Client: The target is the bacterial endoribonuclease YoeB: MPKVLLSARAFNDFMYWAHNDRKILDKINALLNDIERNGVMNGIGKPERLKHEEGYSRRINDEHRMIYKMKGDVIAVKSCKGHYEDK

The starting nanobody, numbered sequentially along its chain, is: QVQLVETGGGLVQPGGSLKLSCAASGSISSIIFMGWYRQAPGKQRELVATMFGSNIIYSEDSVKGRFTISRDNAKNTVYLQMNSLKPEDTAVYYCNAEIRNGKVENYWGQGTQVTVSS

Predicted structure:
Amino acid sequence: MPKVLLSARAFNDFMYWAHNDRKILDKINALLNDIERNGVMNGIGKPERLKHEEGYSRRINDEHRMIYKMKGDVIAVKSCKGHYEDK
Amino acid sequence: QVQLVETGGGLVQPGGSLKLSCAASGSISSIIFMGWYRQAPGKQRELVATMFGSNIIYSEDSVKGRFTISRDNAKNTVYLQMNSLKPEDTAVYYCNAEIRNGKVENYWGQGTQVTVSS
């Protein structure tokens, strides 16, 4: 069972998707489960290491990415709405 | 319509334990989030822990490791086991659920008081 820690931004993004697009929320759930199963650099959503900070990304779709890092076995999500370059 | 009812609050000494329960009743199609927030005197309401599918989501504060969230899907009930309680855990604890019944709706319980004091 994955343990997930959300930043304030990430929590707001989760709530946005819960209210606005269930398919996005379902994809985020799949990414979280995939990270637990396959680690940070293998699996769905084109795993990438971030260039300018500690962490990783997974693509949700063409417009949105989930940005996260690992704290032990805990997935610490920084954001899950918008492009990486926009930050 | 959905109603959330919390039980299990009370007065406990530091180092003690409490188990909170929240039962959801009414017409429930699917639960997106179900979990716990708290509001201490003079503070804003904050996430403690919630369940999202099979994921356990915690706030960034120090409650992880002392508090355990669990769910009984057959009863639409979520639990918060609170161990090693400290005076700073004193708050009103609220059950919250985001539920899809055609559209997404947010429900809050009435709250249960937890007081940790010698």
């Amino acid at each position: 069972m994955p343990k997930v820690l959300l930043s304030a931004r990430a929590f707001n993004d989760f709530m946005y998707w819960a209210h606005n697009d269930r398919k996005i929320l379902d994809k985020i759930n799949a990414l979280l489960n995939d990270i637990e199963r396959n680690g940070v650099m293998n699996g769905i959503g084109k795993p990438e290491r971030l260039k300018h900070e500690e962490g990783y990304s997974r693509r949700i779709n063409d417009e949105h990415r989930m940005i996260y890092k690992m704290k032990g076995d805990v997935i610490a999500v920084k954001s899950c709405k918008g492009h990486y370059e926009d930050k | 319509q959905v109603q959330l009812v919390e039980t299990g609050g009370g007065l406990v000494q530091p180092g003690g334990s409490l188990k909170l329960s929240c039962a959801a009743s009414g017409s429930i199609s699917s639960i997106i989030f179900m979990g716990w927030y708290r509001q201490a005197p003079g503070k804003q309401r904050e996430l403690v822990a919630t369940m999202f599918g099979s994921n356990i989501i915690y706030s960034e504060d120090s409650v992880k490791g002392r508090f355990t969230i669990s769910r009984d899907n057959a009863k639409n009930t979520v639990y918060l086991q609170m161990n090693s309680l400290k005076p700073e855990d004193t708050a009103v604890y609220y059950c919250n659920a985001e539920i899809r019944n055609g559209k997404v709706e947010n429900y809050w319980g009435q709250g249960t008081q937890v007081t940790v004091s010698s």

Consultant: All structures and binding effects here are inferred by computation rather than observed.

Client: In the binder's CDR2, Met51 has no steady contact and Ser54 grazes target Met1 and Asn33. Would swapping methionine 51 to tyrosine and serine 54 to methionine compromise the hold?

Consultant: Yes, it likely would. No reliable pose emerges, so the starting design remains the current lead. The extra bulk may disturb the loop.

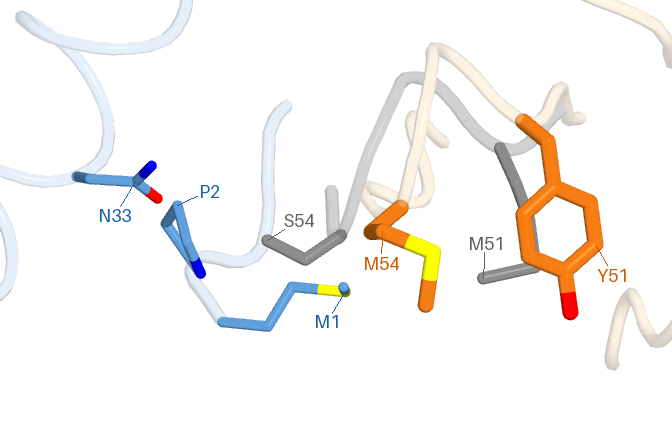
Methionine 51 to tyrosine and serine 54 to methionine near target Met1 and Asn33, with old side chains gray, new ones orange and target residues blue. Each close-up shows one of several predicted models, with close polar atoms joined by dashes; the text goes by what most predictions agree on, which may be fewer bonds.

Client: Binder Tyr58 hydrogen-bonds backbone to backbone with target Val4, and Ser59 brushes target Leu5. After tyrosine 58 to isoleucine and serine 59 to glutamine, does the binder attach better?

Consultant: No, it is predicted to attach less well, with no dependable placement. Isoleucine keeps the backbone groups, so side chains evidently matter here too.

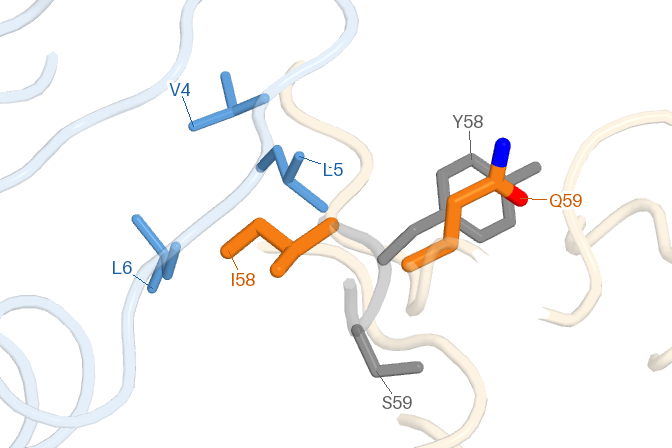
Tyrosine 58 to isoleucine and serine 59 to glutamine, overlaid on the earlier pose by target Val4, Leu5 and Leu6.

Client: Binder Ile56 rests on target Met1 and, like Tyr58, pairs with the backbone of target Val4. Do isoleucine 56 to tyrosine and tyrosine 58 to lysine affect binding at all?

Consultant: Yes, they sharply weaken predicted binding, leaving the pose uncertain. Together they may upset CDR2's pairing with the target's first strand.

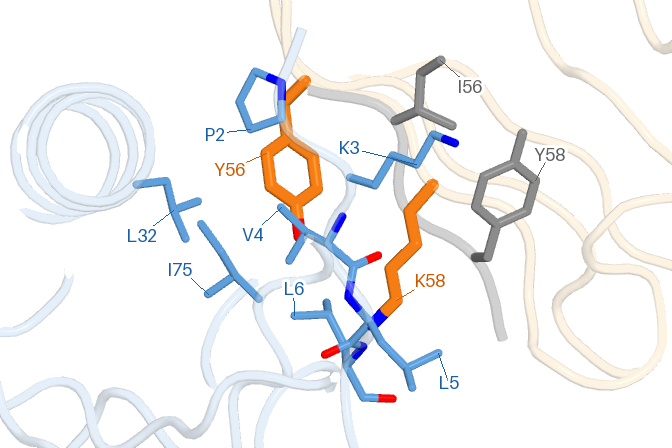
Isoleucine 56 to tyrosine and tyrosine 58 to lysine, overlaid on the earlier pose near target Val4 and Leu32.

Client: Binder Ile57 lies against target Leu6, and CDR3's Arg100 against target Arg22. Would isoleucine 57 to leucine and arginine 100 to serine strengthen the grip?

Consultant: Yes, the modelled grip strengthens, and this becomes the current lead. Leu57 reaches target Val4, Leu6 and Phe14, Ser100 only skims Arg22, and binder Ser54 gains a hydrogen bond to target Asn33. Relief of repulsion between the arginines may help, as may broader packing, but this round cannot separate them.

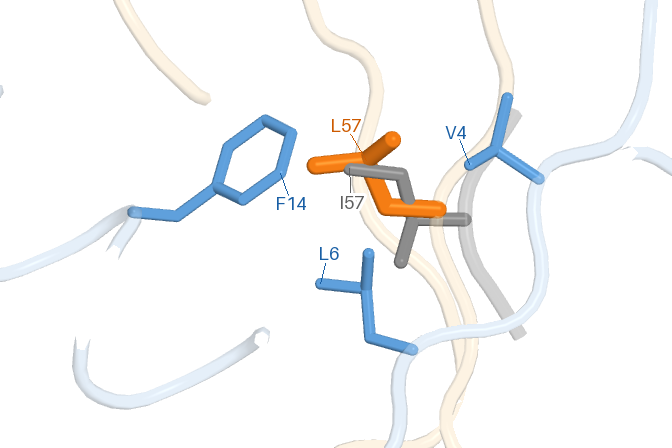
Isoleucine 57 to leucine beside target Val4, Leu6 and Phe14.

Client: CDR1's Phe33 covers the target's helical Phe14, Met15, Ala18 and Leu25. With phenylalanine 33 to isoleucine, would the complex be more or less stable?

Consultant: Much less stable, by prediction, and without a trustworthy pose. A short, branched side chain may fit this surface poorly.

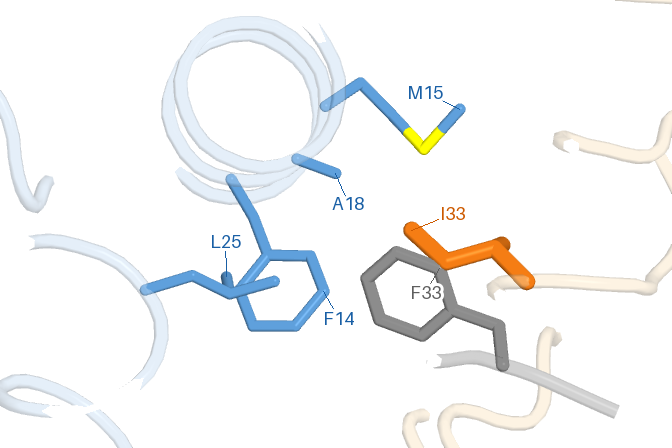
Phenylalanine 33 to isoleucine by target Phe14, Met15, Ala18 and Leu25.

Client: Binder Asn55 touches target Pro2, Val4 and Leu32 and hydrogen-bonds to Asn29 and Asn33. Is asparagine 55 to threonine, with phenylalanine 33 to tyrosine at that helical patch, an upgrade?

Consultant: No, a steep predicted downgrade, with no clear pose. Threonine may miss the amide's hydrogen bonds, or tyrosine's hydroxyl may fit badly.

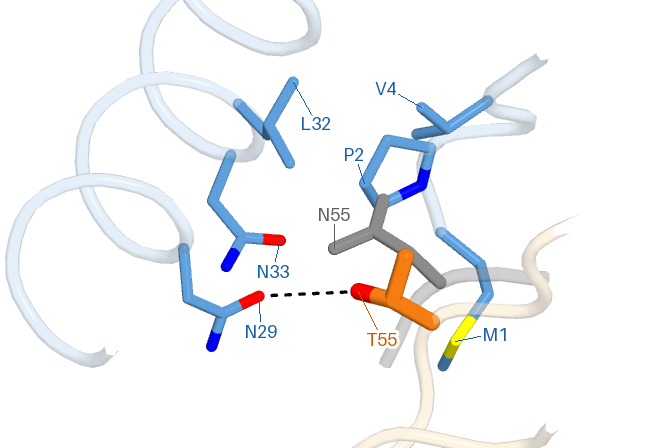
Asparagine 55 to threonine near target Val4, Asn29 and Asn33.

Client: Binder Ile56 now pairs with the backbone of target Pro2 and Val4; Tyr58 pairs with Val4 and Leu6 and leans on Lys3. Would isoleucine 56 to leucine and tyrosine 58 to phenylalanine compromise the hold?

Consultant: Yes, probably severely. No convincing pose appears, so contacts cannot explain why such conservative swaps cost so much.

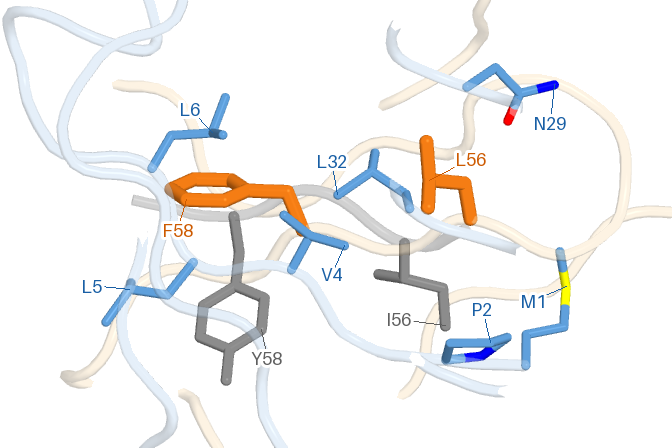
Isoleucine 56 to leucine and tyrosine 58 to phenylalanine, overlaid on the earlier pose along target Val4, Leu5 and Leu6.

Client: Binder Gly53 just grazes target Met1 and Asn29. After glycine 53 to arginine, plus tyrosine 58 to phenylalanine at the strand, does the binder attach better?

Consultant: No, far less well in the model. The binder shifts, Phe58 meets target Ser7 and Phe11, and Ser54 loses its hydrogen bond. Arg53 forms a salt bridge with target Asp26 but approaches Arg22, whose like charge may offset that gain.

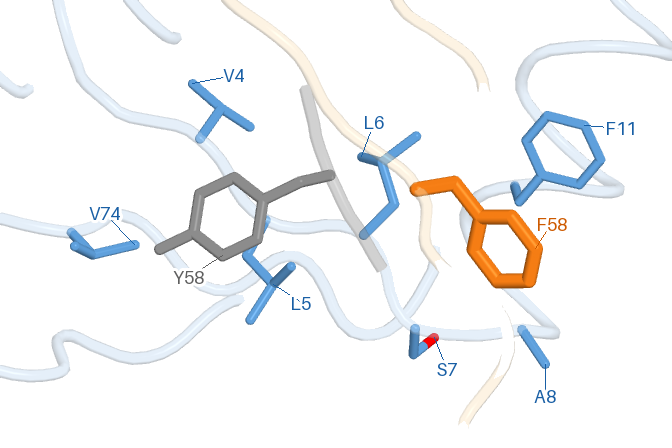
Tyrosine 58 to phenylalanine near target Ser7 and Phe11.

Client: Binder Ile56 sits on target Met1, and Leu57 on Val4, Leu6 and Phe14. Do isoleucine 56 to valine and leucine 57 to asparagine do anything to binding?

Consultant: Yes, predicted binding falls steeply and the placement is unresolved. Polar asparagine plausibly suits that greasy patch poorly, though valine may contribute.

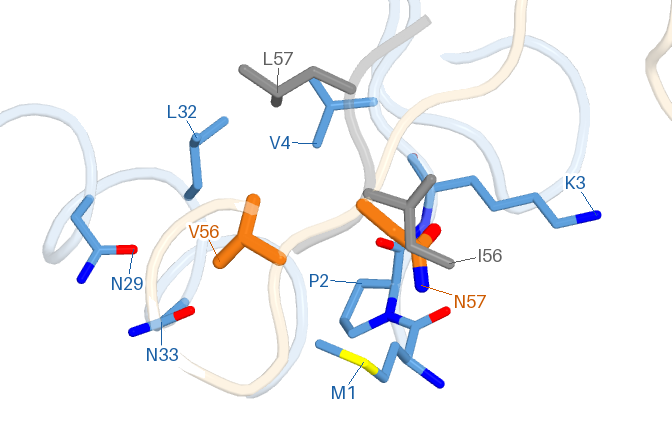
Isoleucine 56 to valine and leucine 57 to asparagine, overlaid on the earlier pose near target Met1, Val4 and Leu32.

Client: Binder Ile56 adjoins target Met1, while Ser59 skims Leu5 and Leu6. Would isoleucine 56 to tryptophan and serine 59 to threonine strengthen the grip?

Consultant: No, the expected grip is far weaker, with no credible pose. Either swap could disturb the strand pairing.

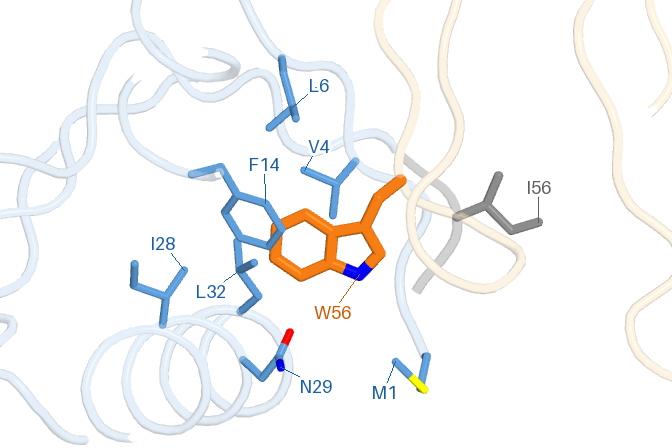
Isoleucine 56 to tryptophan among target Met1, Val4, Phe14 and Leu32.

Client: Binder Asn55 bonds to target Asn29 and Asn33, and Ser59 lightly meets the strand. With asparagine 55 to tyrosine and serine 59 to valine, is the complex more or less stable?

Consultant: Far less stable, computationally, and no pose is reliable. Losing the amide is again a suspect, though not an isolated one.

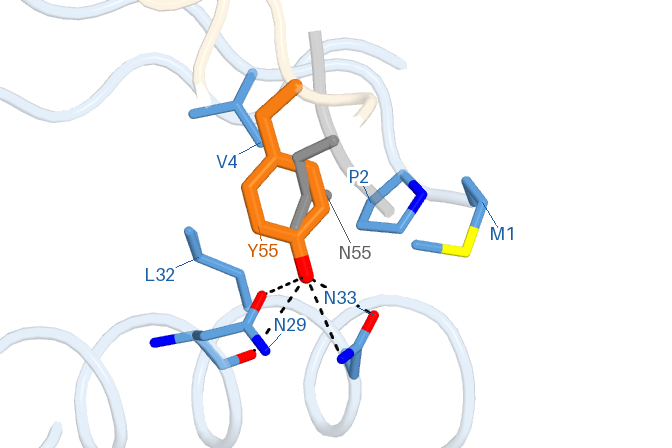
Asparagine 55 to tyrosine near target Pro2, Asn29 and Asn33.

Client: Binder Leu57 contacts target Val4, Leu6 and Phe14, and CDR3's Glu98 hydrogen-bonds to target His19. Is leucine 57 to isoleucine with glutamate 98 to leucine an upgrade?

Consultant: Yes, a predicted upgrade, and now the current lead, keeping Ser100. The restored Ile57 has the same partners as leucine, while Leu98 only brushes target Ala18 and His19. Binder Glu60 gains a salt bridge to target Lys71, though some other contacts lapse. Shedding a charge beside the helix may outweigh the lost hydrogen bond, but neither swap is isolated.

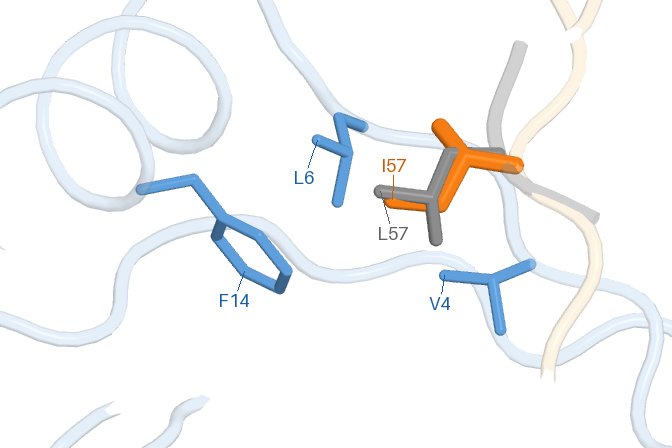
Leucine 57 to isoleucine beside target Val4, Leu6 and Phe14.

Client: Binder Phe33 now rests on target Phe14 and Met15. Would phenylalanine 33 to methionine compromise the hold?

Consultant: Yes, likely so. Met33 retains only Phe14, so it may give up packing without compensation elsewhere.

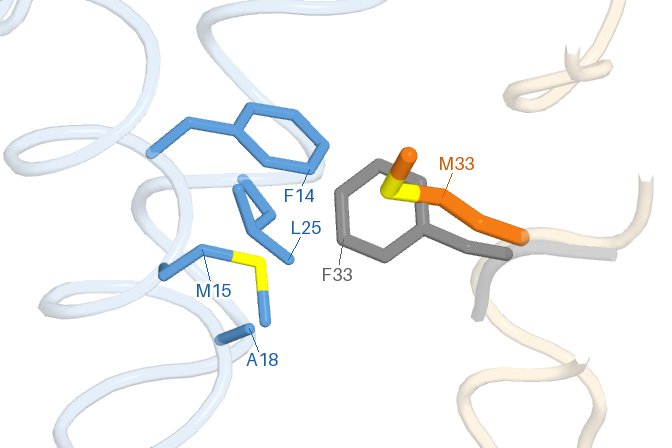
Phenylalanine 33 to methionine near target Phe14 and Met15.

Client: Binder Phe52 spans target Phe14, Leu25, Asn29 and Leu32. After phenylalanine 52 to valine, does the binder attach better?

Consultant: No, modelled attachment is poorer. The pose moves and Val52 reaches only Phe14. Binder Leu47 and Thr50 pick up target Phe11, but that apparently cannot replace the ring's broad coverage.

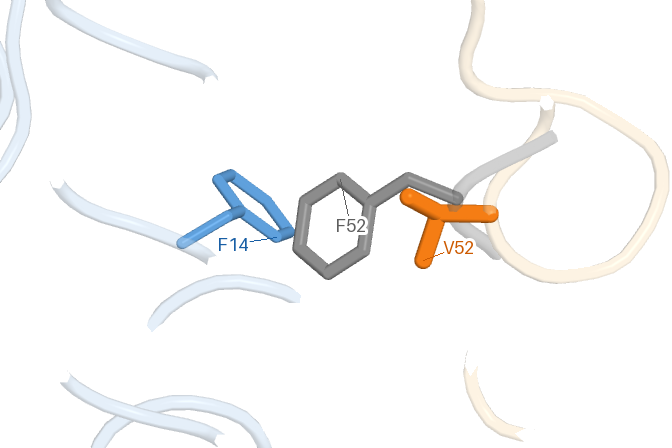
Phenylalanine 52 to valine by target Phe14, with the old binder overlaid on the new pose.

Client: Does phenylalanine 33 to lysine, where the binder meets target Phe14 and Met15, do anything to binding?

Consultant: Yes, it greatly strengthens predicted binding, giving a new current lead. Lys33 lies against Met15 and the binder repositions. Its Leu47 and Thr50 engage target Phe11, while Phe52 leaves target Leu25, Asn29 and Leu32 and gains Leu6. Since isoleucine and methionine both lose ground here, lysine's charged tip may favor this different seating, although no salt bridge explains it.

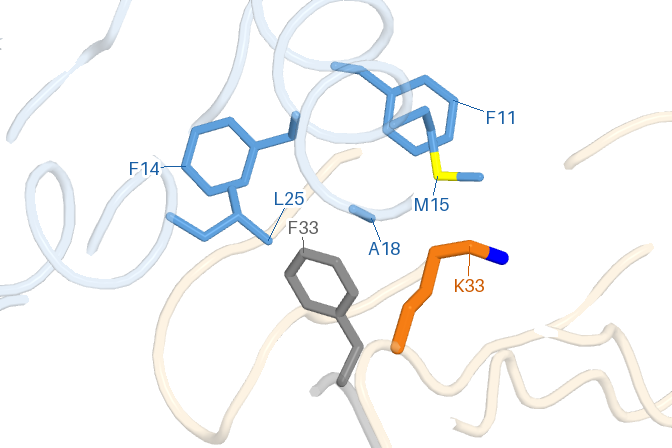
Phenylalanine 33 to lysine near target Phe11, Phe14 and Met15.

Client: Binder Phe52 now covers target Leu6, Phe11, Phe14 and Met15, and Ile56 nestles among Val4, Leu6, Phe14 and Leu32. Would phenylalanine 52 to leucine and isoleucine 56 to leucine strengthen the grip?

Consultant: No, the predicted grip weakens greatly. Leu52 misses Leu6, Leu56 misses Leu32, and binder Ser100 loses a hydrogen bond to target Arg22. Shape seems to matter as much as hydrophobicity.

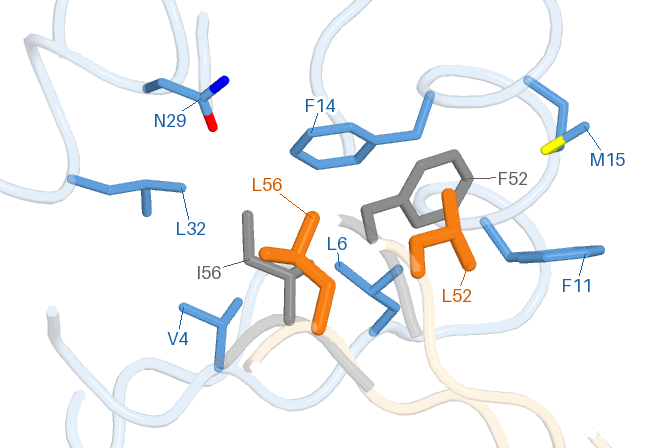
Phenylalanine 52 to leucine and isoleucine 56 to leucine among target Leu6, Phe14 and Leu32.

Client: Which design comes out best?

Consultant: The one carrying Lys33, Leu98 and Ser100, predicted to bind far better than the start, with a confidently modelled interface: QVQLVETGGGLVQPGGSLKLSCAASGSISSIIKMGWYRQAPGKQRELVATMFGSNIIYSEDSVKGRFTISRDNAKNTVYLQMNSLKPEDTAVYYCNALISNGKVENYWGQGTQVTVSS

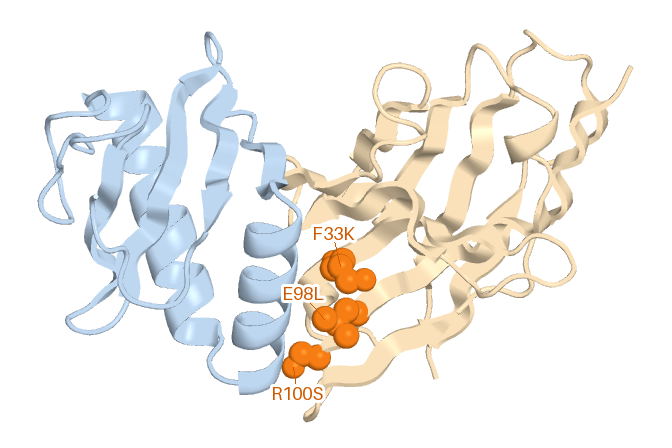
The final complex, with the target pale blue, the binder pale orange and side chains differing from the start as orange spheres.

Client: What does this target want from a binder?

Consultant: The predictions favor a CDR2 that pairs with the target's first strand and fills the hydrophobic surface alongside. Binder Asn55 and Ile57 supply backbone hydrogen bonds to target Val4 and, for Ile57, Leu6. Phe52's ring and Ile56's branched chain pack around target Leu6 and Phe14, while binder Leu47, Thr50 and Tyr58 gather on Phe11.

Along the helix, they favor lysine at binder position 33 and, less certainly, leucine at 98, both against target Met15, with a small, neutral serine at 100 bonding to Arg22.

They argue against arginine near target Arg22, a smaller residue at binder position 52, and isoleucine or methionine at 33. Every design replacing binder Asn55, Ile56 or Tyr58 also fares worse, though always with a second swap sharing the blame.